Biochemist: An arginine on a helix, next to an exposed strand, stands out at this site on a copper chaperone from Streptomycetaceae.

The target is: MDEIRYTVQGGDRAGGAGGIRRSLARVDGVHEVTVDPGARTVTVRGSDVEGQQIRAALAEAGYAVVDAAPC

The starting nanobody is: EVQLVESGGGLVQPGGSLRLSCTASGMTSDNWIIGWYRQAPGNQRELAATISSGDTIEYADSVKGRFTISRDKNTVYLQMNSLKPEDTAVYYCHLSLRISPYYLRFYWGQGTQVTVSS

Backbone model:
Amino acid sequence: MDEIRYTVQGGDRAGGAGGIRRSLARVDGVHEVTVDPGARTVTVRGSDVEGQQIRAALAEAGYAVVDAAPC
Amino acid sequence: EVQLVESGGGLVQPGGSLRLSCTASGMTSDNWIIGWYRQAPGNQRELAATISSGDTIEYADSVKGRFTISRDKNTVYLQMNSLKPEDTAVYYCHLSLRISPYYLRFYWGQGTQVTVSS
Repeated sequence: MDEIRYTVQGGDRAGGAGGIRRSLARVDGVHEVTVDPGARTVTVRGSDVEGQQIRAALAEAGYAVVDAAPC
Repeated sequence: EVQLVESGGGLVQPGGSLRLSCTASGMTSDNWIIGWYRQAPGNQRELAATISSGDTIEYADSVKGRFTISRDKNTVYLQMNSLKPEDTAVYYCHLSLRISPYYLRFYWGQGTQVTVSS
């Protein structure tokens, strides 16, 4: 079980916070998602999650990933 | 403990019908979305249909008019009519549970094979 914190920018043009639920729902292996608007982070916990798929899902929701760090 | 119990699926000829069901239990929130994502060999999982606890429904364009999602409390049904070979896939029940405004949990079923073949 891996946990990665993604620091993000954007979200004001493409679907906002509500889109994260939809876009991450289709990513295989994602179990938990925590959004921290103040820190501008999305933390994803899952099994064998491909980081490229997370970045693509966040981009679909309007967020560009500017950093990713294990927790 | 959250559990998803799936049923339905099978082998059917083109033009046929199948009905899937998924029952969610053990949820710790009444803010949920349940539905099906499907995965054909070599493809990523894609949305087929979802329904929320507030009865908001979404369909993939490829199934509109042929699939109907409905629910009875926490049991969700997918009626699949006019099935095509392109609908052949493993159909996974998916639960999105919002625990708080900033915290989501996702759960997947084991998957149900649907095969449409002459």

How do they meet?

Structural biologist: The structures and all effects on binding come from computational prediction, not measurement. That arginine, target Arg21, hydrogen-bonds to binder Asn31 and Ser96 and rests against binder Ile33. The binder's CDR3 loop pairs with the target strand, backbone to backbone, through Tyr102, Leu104 and Phe106. Numbering is sequential along each chain.

Biochemist: What happens in the first step, E58W with Y103S?

Structural biologist: The design ranks worse than the start, which remains the running best. Binder Glu58 loses its salt bridge to target Arg22, and tryptophan finds no steady partner. Binder Tyr103 hydrogen-bonds to target Glu32, whereas serine turns to Thr34. Either swap could be responsible.

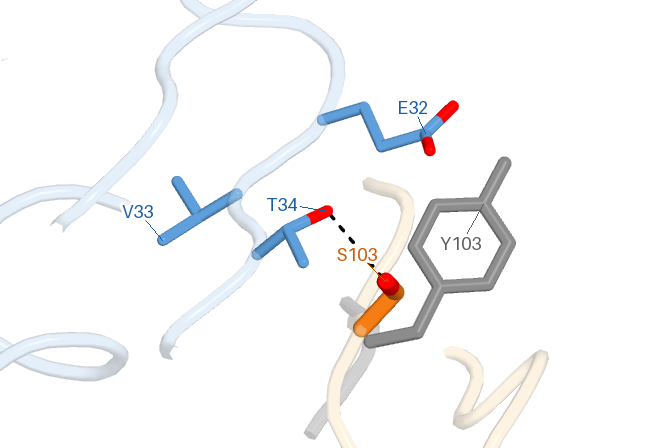
Y103S beside target Glu32, Val33 and Thr34, with the old side chain gray, the new one orange and target residues blue. Only one of the repeated predictions is pictured each time, with dashes for its possible hydrogen bonds; the discussion ignores those that don't recur across predictions.

Biochemist: And R105Y?

Structural biologist: It ranks about the same and is dropped. Tyrosine gives up binder Arg105's salt bridge to target Glu32 but still lies against that residue, suggesting the charge is dispensable.

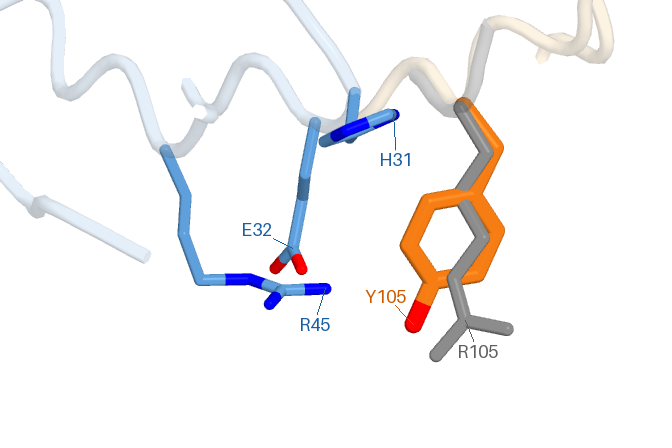
R105Y with target His31, Glu32 and Arg45.

Biochemist: How about N31D with Y102N?

Structural biologist: That pair ranks better and becomes the running best. In CDR1, Asp31 turns a hydrogen bond with target Arg21 into a salt bridge, while binder Asn102 keeps tyrosine's contacts with target Val35 and Pro37. Charge pairing is a plausible reason, though neither swap is tested alone.

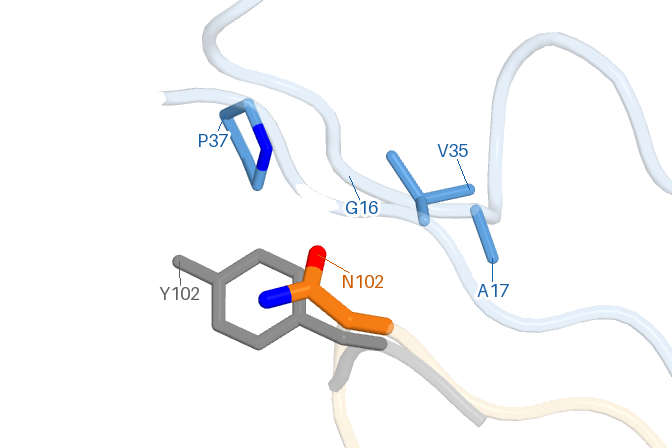
Y102N near target Ala17, Val35 and Pro37.

Biochemist: With those carried forward, what does F106L do?

Structural biologist: It ranks far worse. Binder Phe106 nestles among target Leu24, Ala25 and Val30 and bonds to His31's backbone. With leucine the binder shifts, that backbone bond moves to target Val33, and binder Asp31 loses its salt bridge. The ring may keep the paired strands aligned.

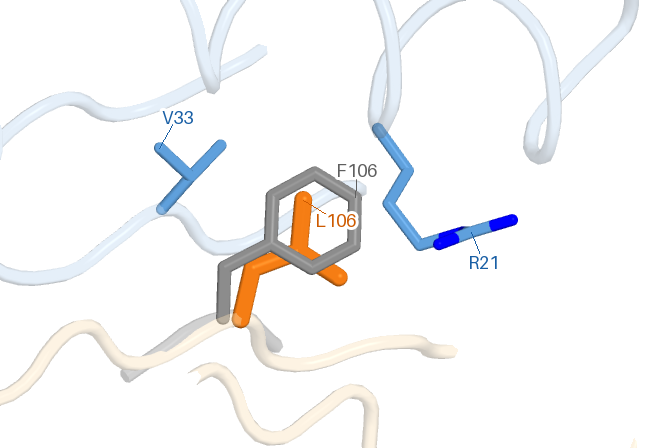
F106L with target Arg21 and Val33, the old binder overlaid on the new pose.

Biochemist: What about L104T?

Structural biologist: This also ranks far worse than the running best. Binder Leu104 sits against target Ala17, Arg21 and Val33. Threonine loses that packing and pairs with target Val35's backbone as the binder moves. It is probably too small and polar for the space between helix and strand.

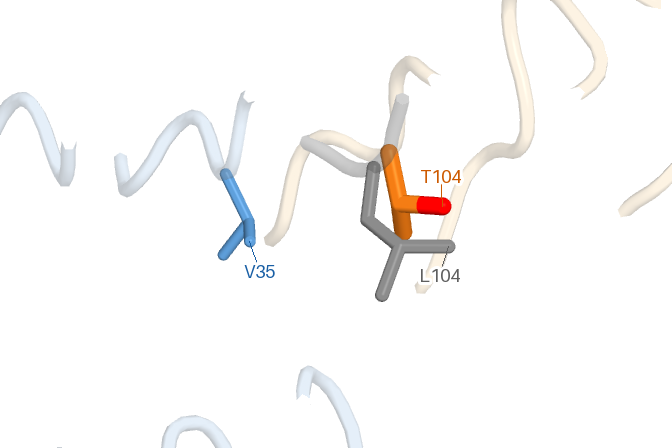
L104T with target Val35, the old binder overlaid on the new pose.

Biochemist: Where does P101Y land?

Structural biologist: About level with the running best, so proline stays. Binder Tyr101 keeps the backbone bond to target Ala17 and adds contacts with Gly15 and Gly16, without evident benefit.

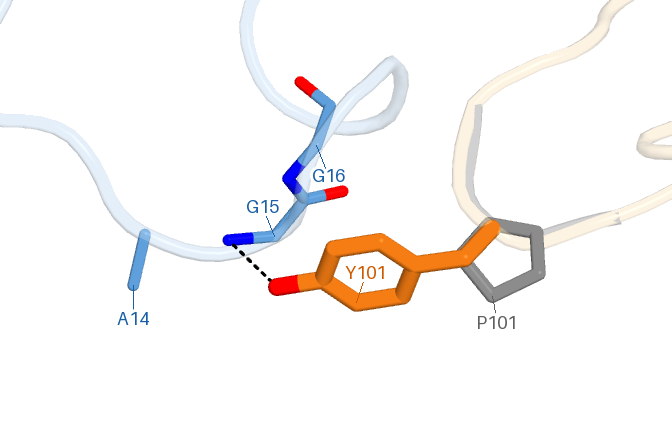
P101Y beside target Ala14, Gly15 and Gly16.

Biochemist: And I33V together with L104P?

Structural biologist: They rank far worse, and the binder cannot be placed reliably. Proline lacks the backbone NH used in strand pairing, so it could disrupt binder Leu104's link to target Val33. The valine's share is unknown.

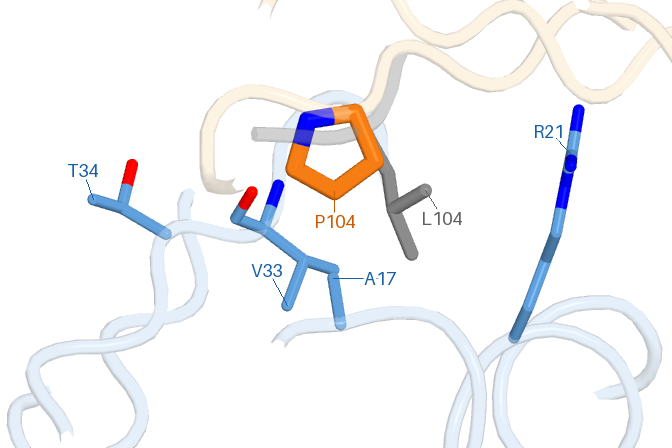
L104P overlaid on the earlier pose, with target Ala17, Arg21, Val33 and Thr34.

Biochemist: How does F106W fare?

Structural biologist: Far worse than the running best. The binder shifts, and its Trp106 lies among target Ala17, Ile20, Arg21, Val33 and Val35, while binder Asp31 and Ile33 lose contacts with that arginine. The larger ring apparently does not fit phenylalanine's place.

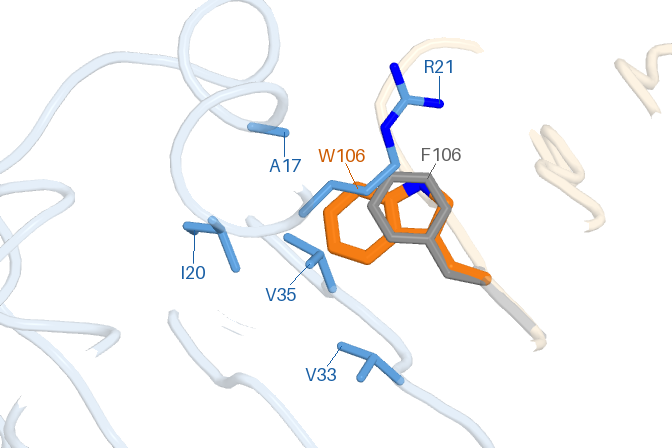
F106W with target Ala17, Ile20, Arg21, Val33 and Val35, the old binder overlaid on the new pose.

Biochemist: What comes of S96Q with P101I?

Structural biologist: The combination ranks far worse. Binder Gln96 still hydrogen-bonds to target Arg21, and binder Ile101 keeps the backbone bond to target Ala17. However, binder Asp31 loses its backbone bond to the arginine, and binder Tyr37 leaves target Arg26. The longer glutamine may crowd the site, but this step cannot separate the swaps.

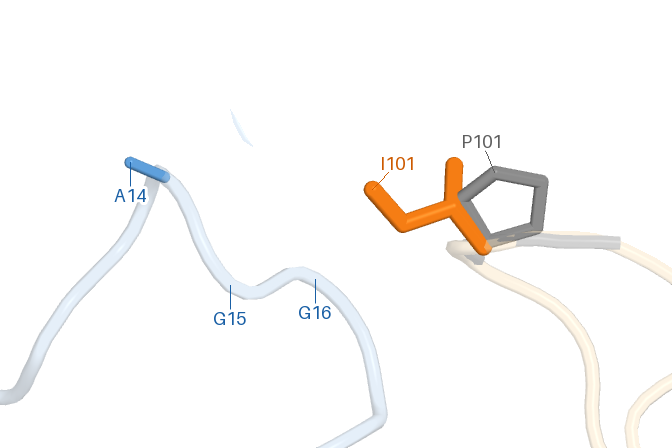
P101I beside target Ala14, Gly15 and Gly16.

Biochemist: And R105N?

Structural biologist: It ranks worse. Binder Asn105 only grazes target His31 and Glu32. Since tyrosine sheds the salt bridge harmlessly, lost packing against the glutamate is the likelier cost.

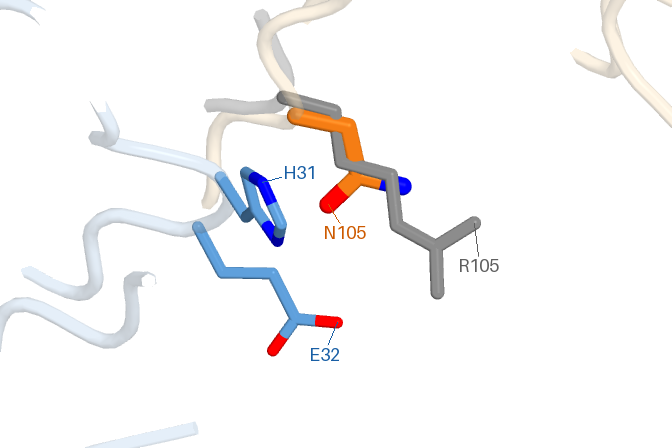
R105N with target His31 and Glu32.

Biochemist: What does N102S give?

Structural biologist: A design that ranks worse. Binder Ser102 retains the backbone bond to target Val35 but no longer packs against it or Pro37, perhaps for lack of reach. Binder Pro101 and Leu104 also lose contact with target Ala17.

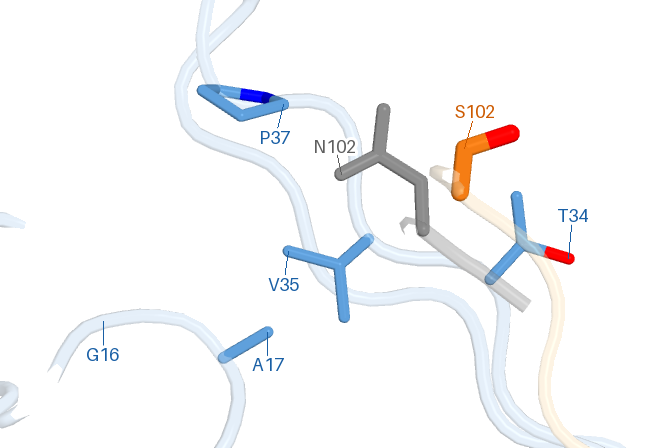
N102S near target Ala17, Thr34, Val35 and Pro37.

Biochemist: How about S96I?

Structural biologist: That swap ranks far worse. Binder Ile96 touches target Arg21 and Ala25, but serine's hydrogen bonds to the arginine vanish, and binder Phe106 loses the alanine. The spot seems to need something small and polar.

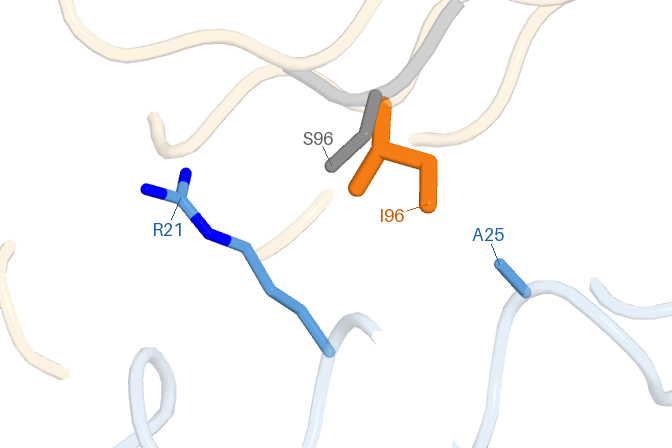
S96I with target Arg21 and Ala25.

Biochemist: And T50H, in CDR2?

Structural biologist: The ranking is essentially unchanged, so threonine stays. Neither side chain touches the target steadily. Elsewhere, binder Phe106 gains contact with target Arg21, and binder Pro101 loses its bond to target Ala17.

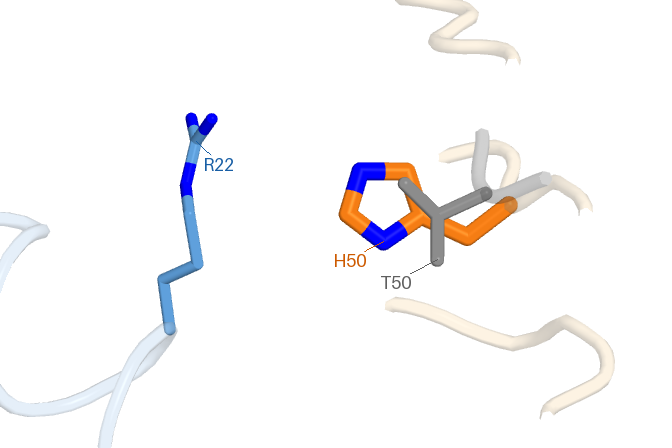
T50H with target Arg22.

Biochemist: What follows from I33Y?

Structural biologist: It ranks far worse. Like isoleucine, binder Tyr33 leans on target Arg21, but binder Asp31 loses its bonds to that arginine and binder Ser96 loses its backbone bond to it. The bulky ring probably disturbs this polar network.

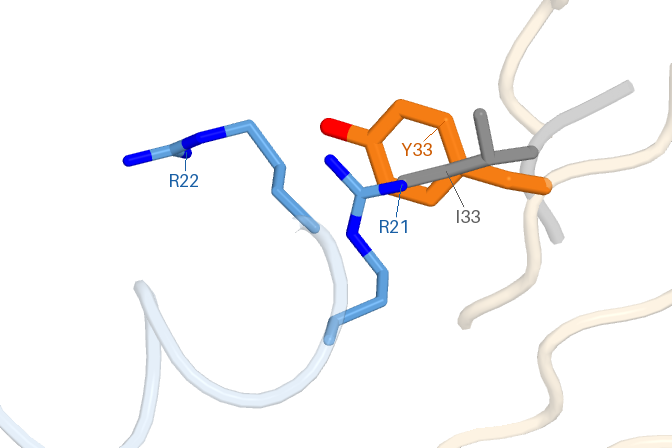
I33Y beside target Arg21 and Arg22.

Biochemist: And I33V paired with F106L?

Structural biologist: Together they rank far worse, with no dependable placement from which to read contacts. F106L alone already does great damage, so this says little about valine.

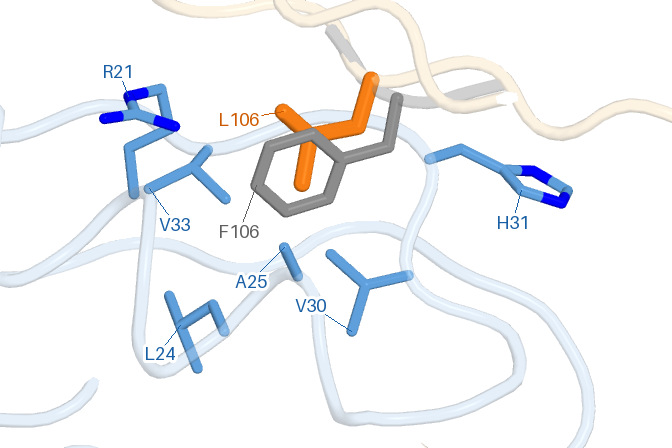
F106L with target Arg21, Leu24, Ala25, Val30, His31 and Val33.

Biochemist: How does R105Y do on the present running best?

Structural biologist: Again it ranks about the same and is not kept. Binder Tyr105 rests on target Glu32 without a salt bridge, and binder Phe106 adds contact with target His31.

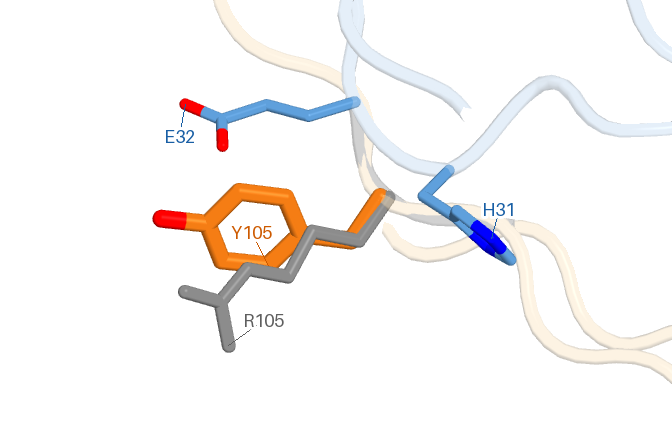
R105Y with target His31 and Glu32.

Biochemist: What about F106R?

Structural biologist: Arginine ranks far worse, leaving the binder's position uncertain. Its charge presumably suits neither the nonpolar patch at target Leu24, Ala25 and Val30 nor the positive Arg21 nearby.

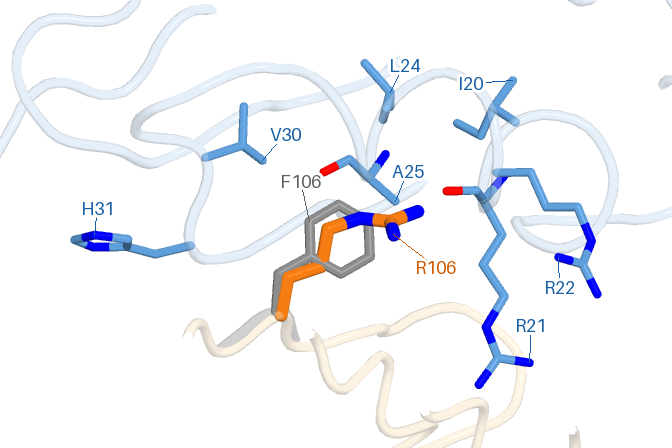
F106R overlaid on the earlier pose, near target Arg21, Leu24, Ala25 and Val30.

Biochemist: And R105L?

Structural biologist: This ranks better and becomes the running best. Binder Leu105 drops the salt bridge but still lies against target Glu32, and binder Phe106 gains contact with target His31. Tyrosine shows the same pattern, so the contacts do not explain leucine's advantage.

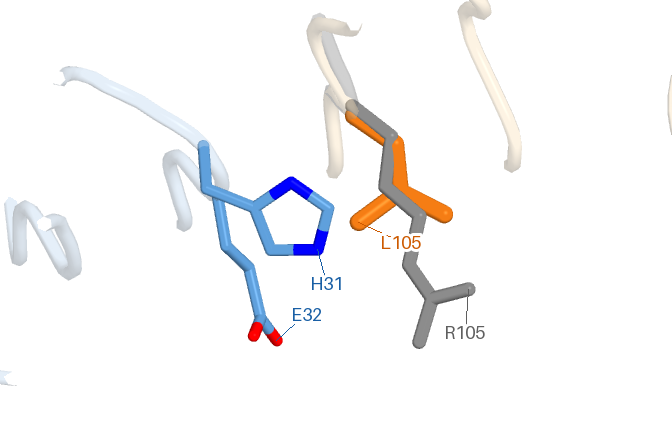
R105L with target His31 and Glu32.

Biochemist: Keeping that leucine, what does L104F do?

Structural biologist: It ranks better and is kept. Binder Phe104 preserves the contacts with target Ala17, Arg21 and Val33, and may fill that space more fully. Binder Gln44 now reaches target Gln53, binder His94 bonds to target Ala25's backbone, and binder Phe106 touches the arginine, although bonds to target Gly15 and Ala17 disappear.

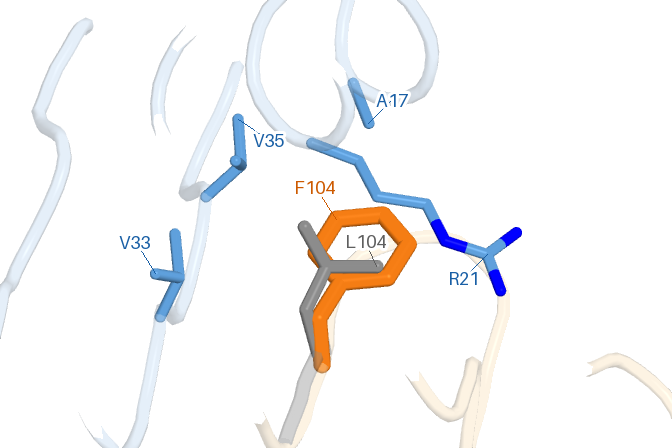
L104F with target Ala17, Arg21, Val33 and Val35.

Biochemist: Which design is best overall?

Structural biologist: The one carrying N31D, Y102N, L104F and R105L, which ranks far better than the start and has a confidently predicted interface.

Its sequence is: EVQLVESGGGLVQPGGSLRLSCTASGMTSDDWIIGWYRQAPGNQRELAATISSGDTIEYADSVKGRFTISRDKNTVYLQMNSLKPEDTAVYYCHLSLRISPNYFLFYWGQGTQVTVSS

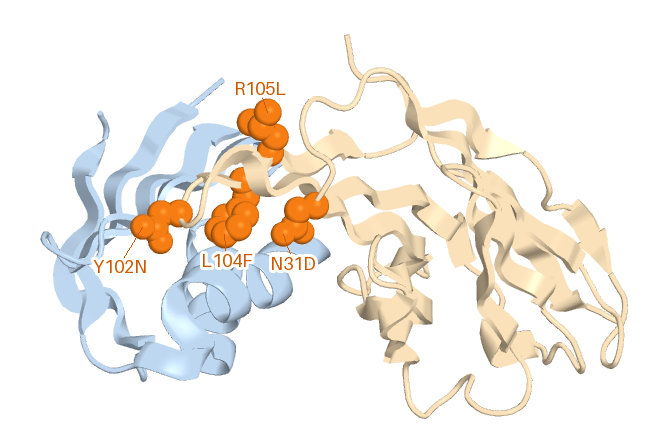
The final complex, target pale blue and binder pale orange, with side chains that differ from the start as orange spheres.

Biochemist: So what does this target want from a binder?

Structural biologist: The predictions favor a CDR3 paired with the target strand, with phenylalanines at binder positions 104 and 106 lying between strand and helix. Leucine does best of those tried at binder 105, where packing seems to matter more than charge, and asparagine beats serine at 102. Around target Arg21, they favor the binder's small, polar Ser96 and compact Ile33, and possibly the negative charge of Asp31.

On the binder, they disfavor leucine, tryptophan or arginine at 106, threonine and probably proline at 104, a short polar side chain at 105, and added bulk at 33 or 96.